Researcher: The target is holo-[acyl-carrier-protein] synthase from Gammaproteobacteria: MIGIGTDIVEIERVEAVWRRHQERFERRILTPDEVRICRARTQPWRYLAKRFAAKEAIAKSMGTGIGIALSWQDIELRAAPSGAPVVHLSPRGSALARKKGGSRVLLSLSDERAYAVAFAVLLA

The starting antibody Fv, numbered sequentially along each chain, is: VH: QVQLVQSGAEVKKPGASVKVSCKAFGYPFELYRMHWVRQAPGQGLEWVGWIMPMLGTTRYAQKFQGRVTMTRDTSISTAYMELSRLRSDDTAVYYCARFPEDTLDARASWGQGTMVTVSS VL: DIQMTQSPSSVSASVGDRVTIACQASQYVVDVLNWYQQRPGKAPQLLIYKADTLGSGVPSRFSGSGSGTDFTLTINSLQPEDFATYYCQQEFYEGVTFGGGTKLEIK

Predicted starting complex, target first:
């Protein structure tokens, strides 16, 4: 285990931001493929809240946090057939992980009515 | 056009606090980190910290931990930096700034600066 | 924290000269290094982001290069308005660090 990260976000806060900015907020946080999935949801802000917390946690596990070294767009969450989240890093995100001695990131997500929480591990 | 407009100059005594404001125009204020950077007279640039306005989360340079508080009011697109227990070596121009965050939005903008003078 | 070391701390040059400014990071930074120009009495302005990409409206006589720990800013055919202090900047490991600055003076 090279690094760990966790993040928690209040879903109502994310909903308020989404209602003010909609597409601009979506495109800021989500990859193009994630935007398409998000827009198919009846409550897009809940999808956004989970991705926001997930990407923050993943970036923390990498030692950088979200920023110019590892941006929102460098991280994409996909689903395994089981429904479990699978982390996909961009070429430069993968390069950062390898530089730190890591091979892949594991992610666990959970949400309740008010909060979304994410936990990420960068594995050797 | 991105524009950051800061509050006016301040003169403070040692031990006091100062709160500088930075109003943002021309972009979705809540979605981008706002940084604070200071520059003592004749000296280089020194990062103080950032705030992510959407959640109010912050990160401060270690030197300022315990003395700086960054807040915002999203309804008026305004960020604030408060520095407490002022010393004479806190005399500086304080800038708010938006840095390039990735290739999708590489714009940067700096406020005009707020001179804070700490003297007895 | 990542330390950024700029060299030289000052340089004198003539109009038309080629000037190179170096910036060295204490740790590997991917391609995350920006360059700023600060004229006396003014706020800094972006010149270069991601090591080698010109900011909007920046003249082509400015260029950036480098990777990993060693980065350079080059000014080809120096102009009178290039008289300023130049800073490198990185954001990595959950913080921001500026170089100490390089003051460019015209002979």
């Amino acid at each position: 285990m090279i690094g760990i990260g966790t993040d928690i976000v209040e879903i109502e806060r994310v909903e308020a931001v989404w209602r003010r900015h909609q597409e601009r907020f979506e495109r800021r946080i989500l990859t193009p493929d994630e935007v398409r999935i998000c827009r198919a949801r009846t409550q897009p802000w809940r999808y956004l809240a989970k991705r926001f917390a997930a990407k923050e946690a993943i970036a923390k596990s990498m030692g950088t946090g979200i920023g110019i070294a590892l941006s929102w767009q460098d991280i994409e969450l996909r689903a395994a057939p089981s429904g479990a989240p699978v982390v996909h890093l961009s070429p430069r995100g993968s390069a950062l992980a390898r530089k730190k001695g890591g091979s892949r990131v594991l992610l666990s997500l959970s949400d309740e009515r008010a909060y979304a929480v994410a936990f990420a591990v960068l594995l050797a | 056009q991105v524009q950051l407009v800061q509050s006016g100059a301040e003169v403070k005594k040692p031990g006091a606090s100062v709160k500088v404001s930075c109003k943002a125009f021309g972009y979705p204020f809540e979605l981008y980190r706002m940084h604070w950077v200071r520059q003592a007279p004749g000296q280089g640039l020194e990062w103080v910290g950032w705030i992510m306005p959407m959640l109010g989360t912050t990160r401060y340079a270690q030197k300022f931990q315990g003395r700086v508080t960054m807040t915002r009011d999203t309804s008026i697109s305004t960020a604030y930096m408060e520095l407490s227990r002022l010393r004479s070596d806190d005399t500086a121009v304080y800038y708010c700034a938006r840095f390039p965050e990735d290739t999708l939005d590489a714009r940067a903008s700096w406020g005009q600066g707020t001179m804070v003078t700490v003297s007895s | 924290d990542i330390q950024m070391t700029q060299s030289p701390s000052s340089v004198s040059a003539s109009v038309g000269d080629r000037v190179t400014i170096a910036c060295q990071a204490s740790q590997y930074v991917v391609d995350v290094l920006n360059w700023y120009q600060q004229r006396p009495g003014k706020a800094p302005q972006l010149l270069i982001y991601k090591a080698d990409t010109l900011g909007s409206g920046v003249p082509s006589r400015f260029s950036g290069s480098g990777s990993g720990t060693d980065f350079t800013l080059t000014i080809n055919s120096l102009q009178p308005e290039d008289f300023a202090t130049y800073y490198c900047q990185q954001e990595f490991y959950e913080g921001v660090t500026f170089g100490g600055g390089t003051k460019l003076e015209i002979k």

Modeller: All structures and outcomes here are computed predictions, untested by experiment.

Researcher: Say we engineer heavy Tyr32Gln into the starting design, our first reference. Gain, loss, or no real change in predicted binding?

Modeller: Loss. Heavy Tyr32 lies against target Arg28, and the glutamine variant cannot be placed reliably. An aromatic face probably suits arginine's flat, charged group better than an amide does.

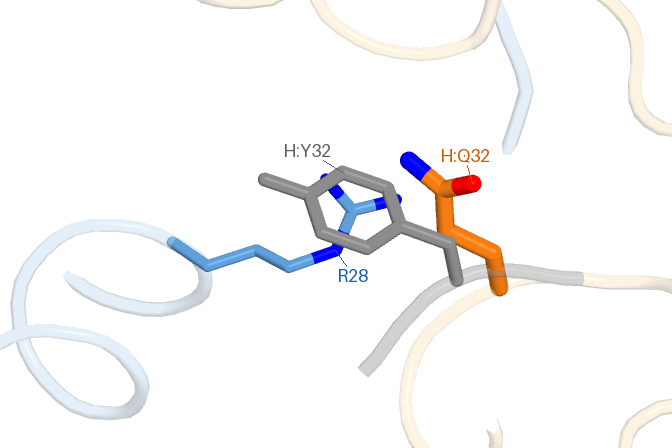
Heavy Tyr32Gln beside target Arg28, with the old side chain gray, the new one orange and target residues blue. Only one of the repeated predictions is pictured each time, with dashes for its possible hydrogen bonds; a bond that most other predictions lack is treated as absent in the text.

Researcher: Quick check on heavy Glu30Met: predicted gain, loss, or wash?

Modeller: A large loss. Heavy Glu30 forms a salt bridge with target Arg20 and a hydrogen bond to target His21. The variant's position is uncertain, but methionine lacks the carboxylate behind those interactions, which likely explains the drop.

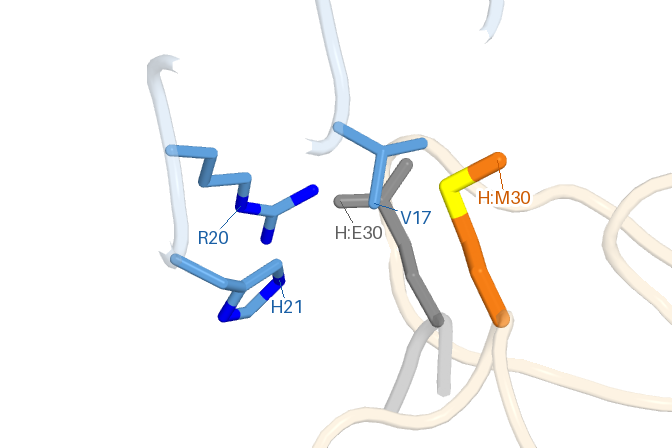
Heavy Glu30Met with target Val17, Arg20 and His21.

Researcher: Is light Tyr93Arg expected to outperform the reference at binding?

Modeller: No, they perform alike, so the reference stays. The tyrosine rests against target Lys100 and hydrogen-bonds to it, whereas arginine puts a positive charge near that lysine. Light Glu91 gains packing elsewhere, while heavy Leu31 and Leu55 lose some. These contacts don't explain why the edit is tolerated.

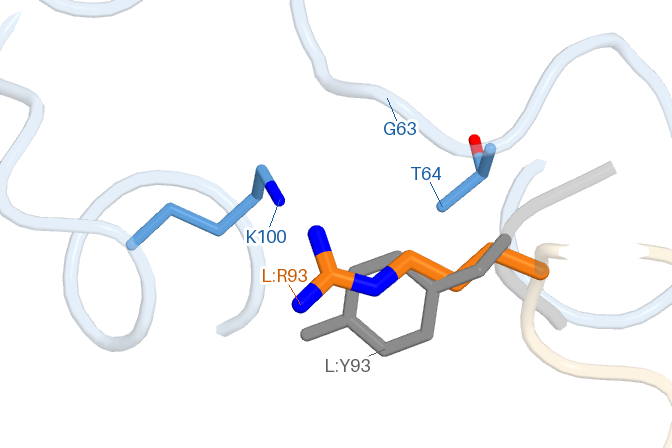
Light Tyr93Arg with target Gly63, Thr64 and Lys100.

Researcher: What happens to modelled binding if we go with heavy Glu101Phe?

Modeller: It gets much weaker. Heavy Glu101, in CDR-H3, joins heavy Asp102 in pairing with target Arg28. No dependable arrangement emerges with phenylalanine, and I infer that a neutral ring cannot replace that salt bridge.

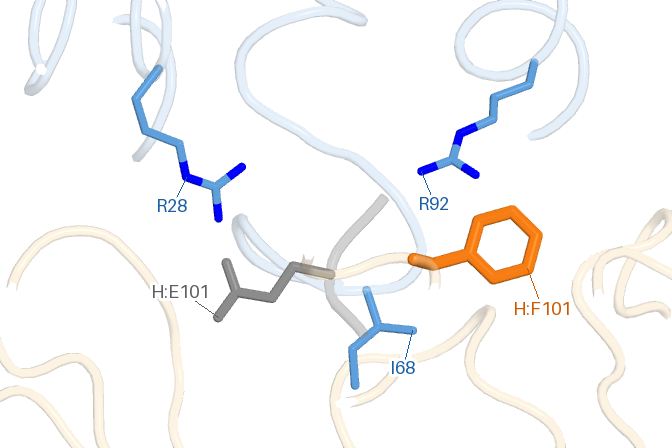
Heavy Glu101Phe with target Arg28, Ile68 and Arg92.

Researcher: Would heavy Met54Asp be preferred over the reference for engaging the target?

Modeller: No, the reference is predicted to bind far better. Heavy Met54, in CDR-H2, nestles against target Val17, Phe25 and Phe52. The variant's contacts are unresolved, but burying a charge in that hydrophobic patch would probably be costly.

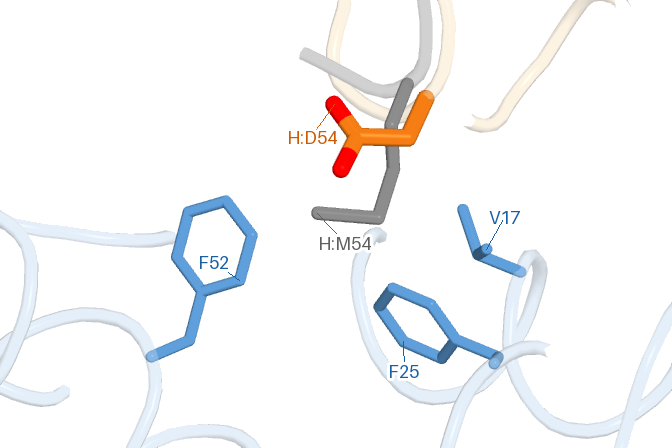
Heavy Met54Asp with target Val17, Phe25 and Phe52.

Researcher: Say we introduce light Glu91His. Gain, loss, or no real change?

Modeller: A predicted loss. Light Glu91, in CDR-L3, only grazes target Ile68 and Ala69, and the histidine variant has no trustworthy placement. The negative charge may matter, but such faint contacts leave the cause open.

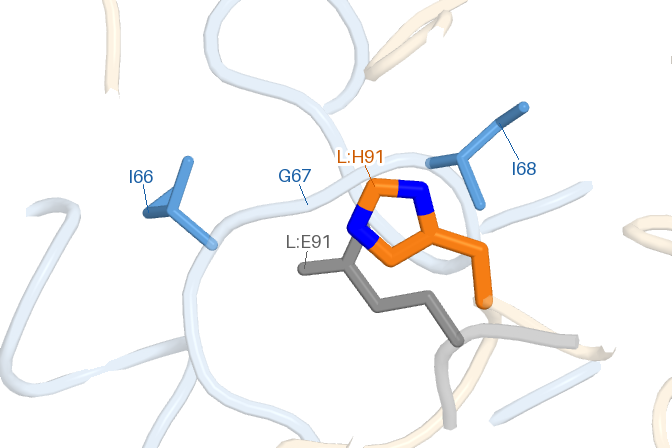
Light Glu91His laid onto the reference's pose, with target Ile66, Gly67 and Ile68.

Researcher: Quick check on heavy Tyr32Gly: gain, loss, or wash?

Modeller: A large predicted loss. Glycine removes the ring that meets target Arg28, and the complex becomes uncertain. Glutamine costs less here, perhaps because it keeps some bulk, while glycine leaves a gap and may loosen CDR-H1.

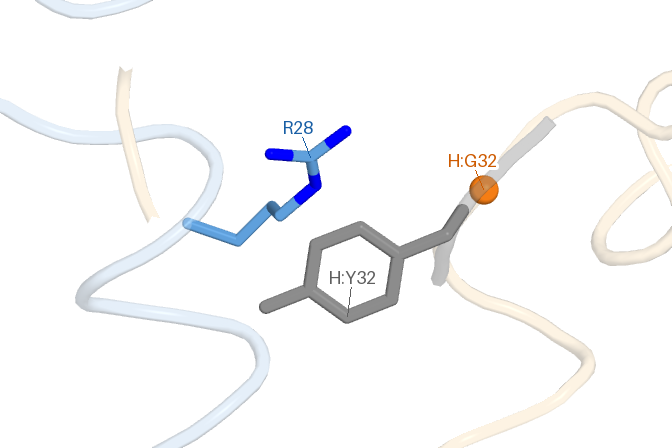
Heavy Tyr32Gly beside target Arg28.

Researcher: Does heavy Glu101Tyr outperform the reference in predicted binding?

Modeller: No, it underperforms by a wide margin. Like phenylalanine, tyrosine cannot form the salt bridge to target Arg28 and yields no reliable structure. A hydroxyl is apparently no substitute for the charge.

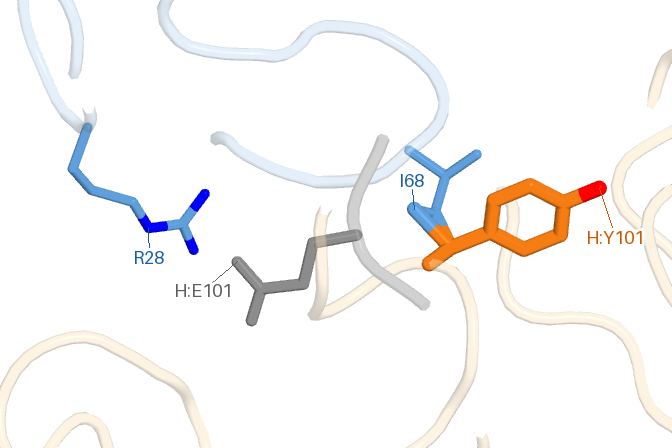
Heavy Glu101Tyr with target Arg28 and Ile68.

Researcher: What happens to computed binding with light Lys50Phe?

Modeller: It's roughly unchanged, so lysine stays. Either side chain at this CDR-L2 position touches target Ile68, and phenylalanine also reaches target Arg92. Light Tyr49 takes over from light Val32 against target Ile68, while heavy Leu31 leaves target Arg24. The gains and losses may cancel.

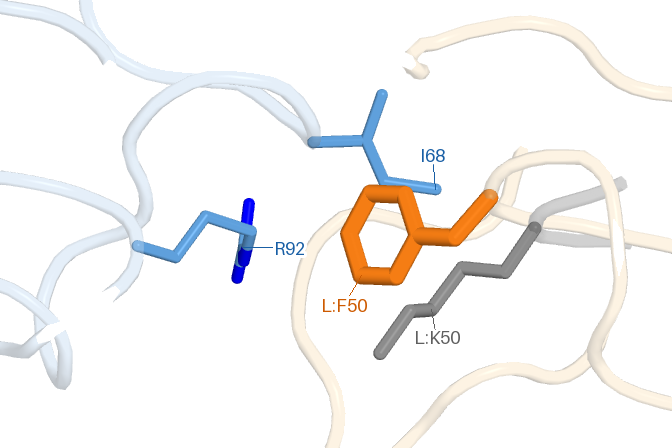
Light Lys50Phe with target Ile68 and Arg92.

Researcher: Would heavy Leu31Tyr be preferred over the reference?

Modeller: No, the reference is expected to bind better. Heavy Leu31 fits among target His21, Arg24 and Phe25, with its backbone hydrogen-bonded to target Arg28. Tyrosine may be too bulky there, though the variant's structure is too uncertain to confirm that.

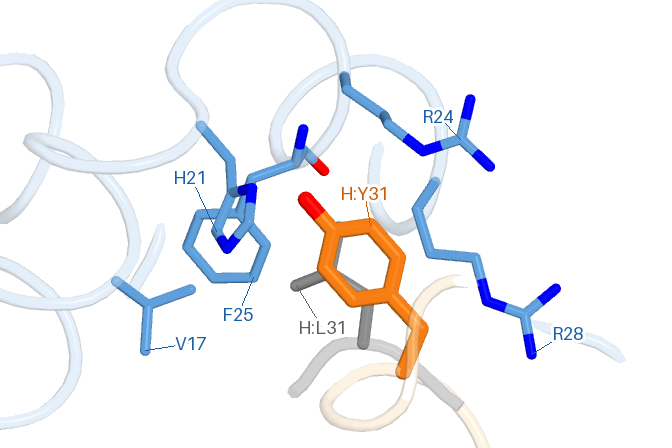
Heavy Leu31Tyr with target Val17, His21, Arg24, Phe25 and Arg28.

Researcher: Say we engineer light Val30Asp into the binder. Gain, loss, or no real change?

Modeller: A predicted gain, and this becomes the reference. The CDR-L1 valine only brushes target Leu96, whereas aspartate forms a salt bridge with target Lys99. Light Glu91 also settles against target Ile68, although heavy Leu31 loses contact with target His21 and Arg24. The new charge pair plausibly puts an underused position to work.

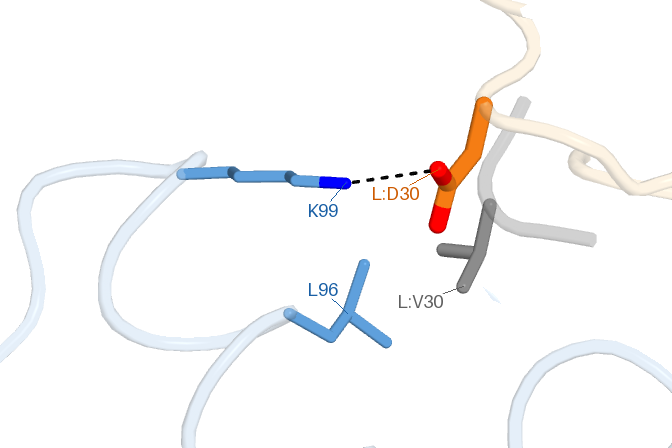
Light Val30Asp with target Leu96 and Lys99.

Researcher: Quick check on heavy Glu101Tyr in this new reference: gain, loss, or wash?

Modeller: Again a large predicted loss. Here the glutamate has both its salt bridge to target Arg28 and a backbone-to-backbone hydrogen bond with target Ile68. Tyrosine merely leans on that isoleucine. Heavy Leu31 regains its lost packing, but light Asp30 loses its salt bridge, and light Val32 and Lys50 shed contacts. The glutamate may therefore help position both chains.

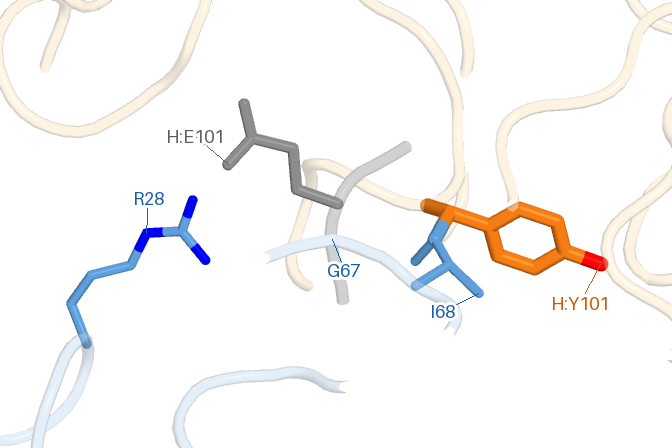
Heavy Glu101Tyr with target Arg28, Gly67 and Ile68.

Researcher: Does heavy Arg107Gln outperform the reference?

Modeller: No, they are predicted to perform alike, and arginine stays. Neither residue at this CDR-H3 position touches the target consistently, which probably explains the indifference. Elsewhere, heavy Thr103 meets target Ile68 while light Phe92 parts from target Thr64.

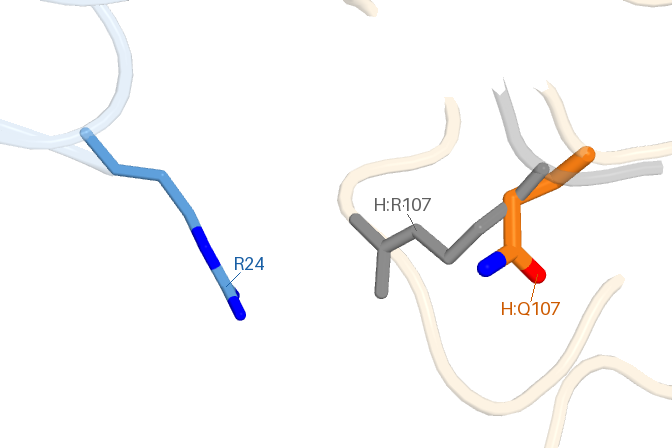
Heavy Arg107Gln with target Arg24.

Researcher: What happens to predicted binding if we go with heavy Met52Asn?

Modeller: It improves, and the edit joins light Val30Asp in the reference. The CDR-H2 methionine sits against target Phe52, while asparagine instead hydrogen-bonds to target Glu56. This position seems to border the hydrophobic patch, where a short polar side chain can satisfy a nearby carboxylate.

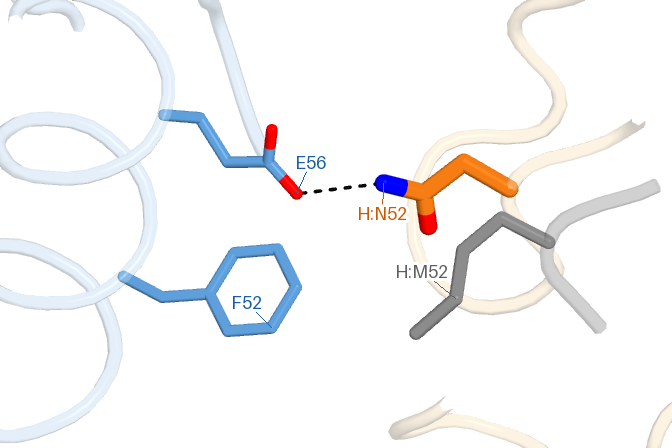
Heavy Met52Asn with target Phe52 and Glu56.

Researcher: Would heavy Pro28Ile be preferred over the reference?

Modeller: Yes, it is predicted to bind far better and is carried forward. Both residues lie against target His21 and Arg24. Elsewhere, heavy Asp102 gains contact with target Ser71 and light Val32 with target Ile68, while heavy Leu31 loses its backbone hydrogen bond to target Arg28. Isoleucine may fit the helix better or free CDR-H1 from proline's constraint, but the contacts don't explain so large a gain.

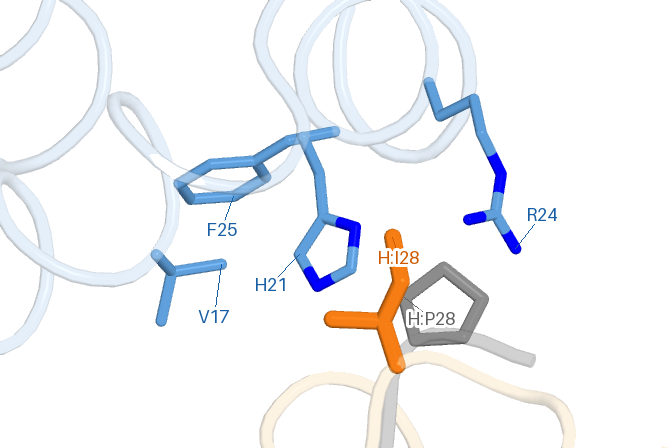
Heavy Pro28Ile with target Val17, His21, Arg24 and Phe25.

Researcher: Which design is best overall?

Modeller: The one combining light Val30Asp, heavy Met52Asn and heavy Pro28Ile. It has a confidently modelled interface and is predicted to bind far better than the start: VH: QVQLVQSGAEVKKPGASVKVSCKAFGYIFELYRMHWVRQAPGQGLEWVGWINPMLGTTRYAQKFQGRVTMTRDTSISTAYMELSRLRSDDTAVYYCARFPEDTLDARASWGQGTMVTVSS VL: DIQMTQSPSSVSASVGDRVTIACQASQYVDDVLNWYQQRPGKAPQLLIYKADTLGSGVPSRFSGSGSGTDFTLTINSLQPEDFATYYCQQEFYEGVTFGGGTKLEIK

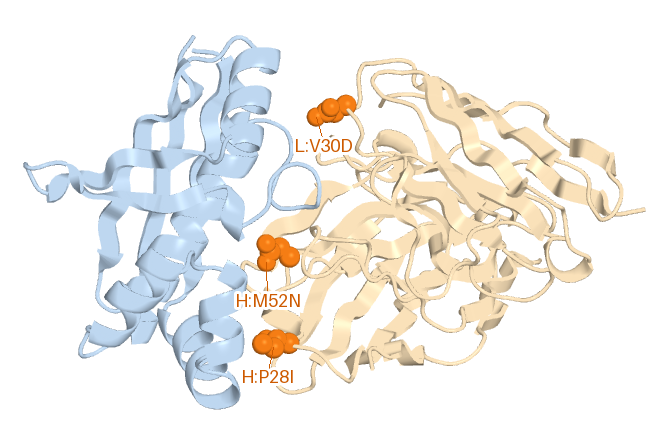
The final complex, with the target pale blue, the binder pale orange and side chains that differ from the start as orange spheres.

Researcher: What does this target want from a binder?

Modeller: The predictions favor acidic side chains facing its basic helix residues: heavy Glu101 and Asp102 at target Arg28, heavy Glu30 at target Arg20, and light Asp30 at target Lys99. They also favor aromatic heavy Tyr32 against target Arg28, aliphatic heavy Ile28 and Leu31 nearby, hydrophobic heavy Met54 on the patch around target Phe25, and a small hydrogen-bond donor, heavy Asn52, at target Glu56.

They disfavor replacing heavy Glu101 with an aromatic, heavy Glu30 with methionine or light Glu91 with histidine. They also weigh against removing the ring of heavy Tyr32, enlarging heavy Leu31 to tyrosine, or putting an acid in place of heavy Met54.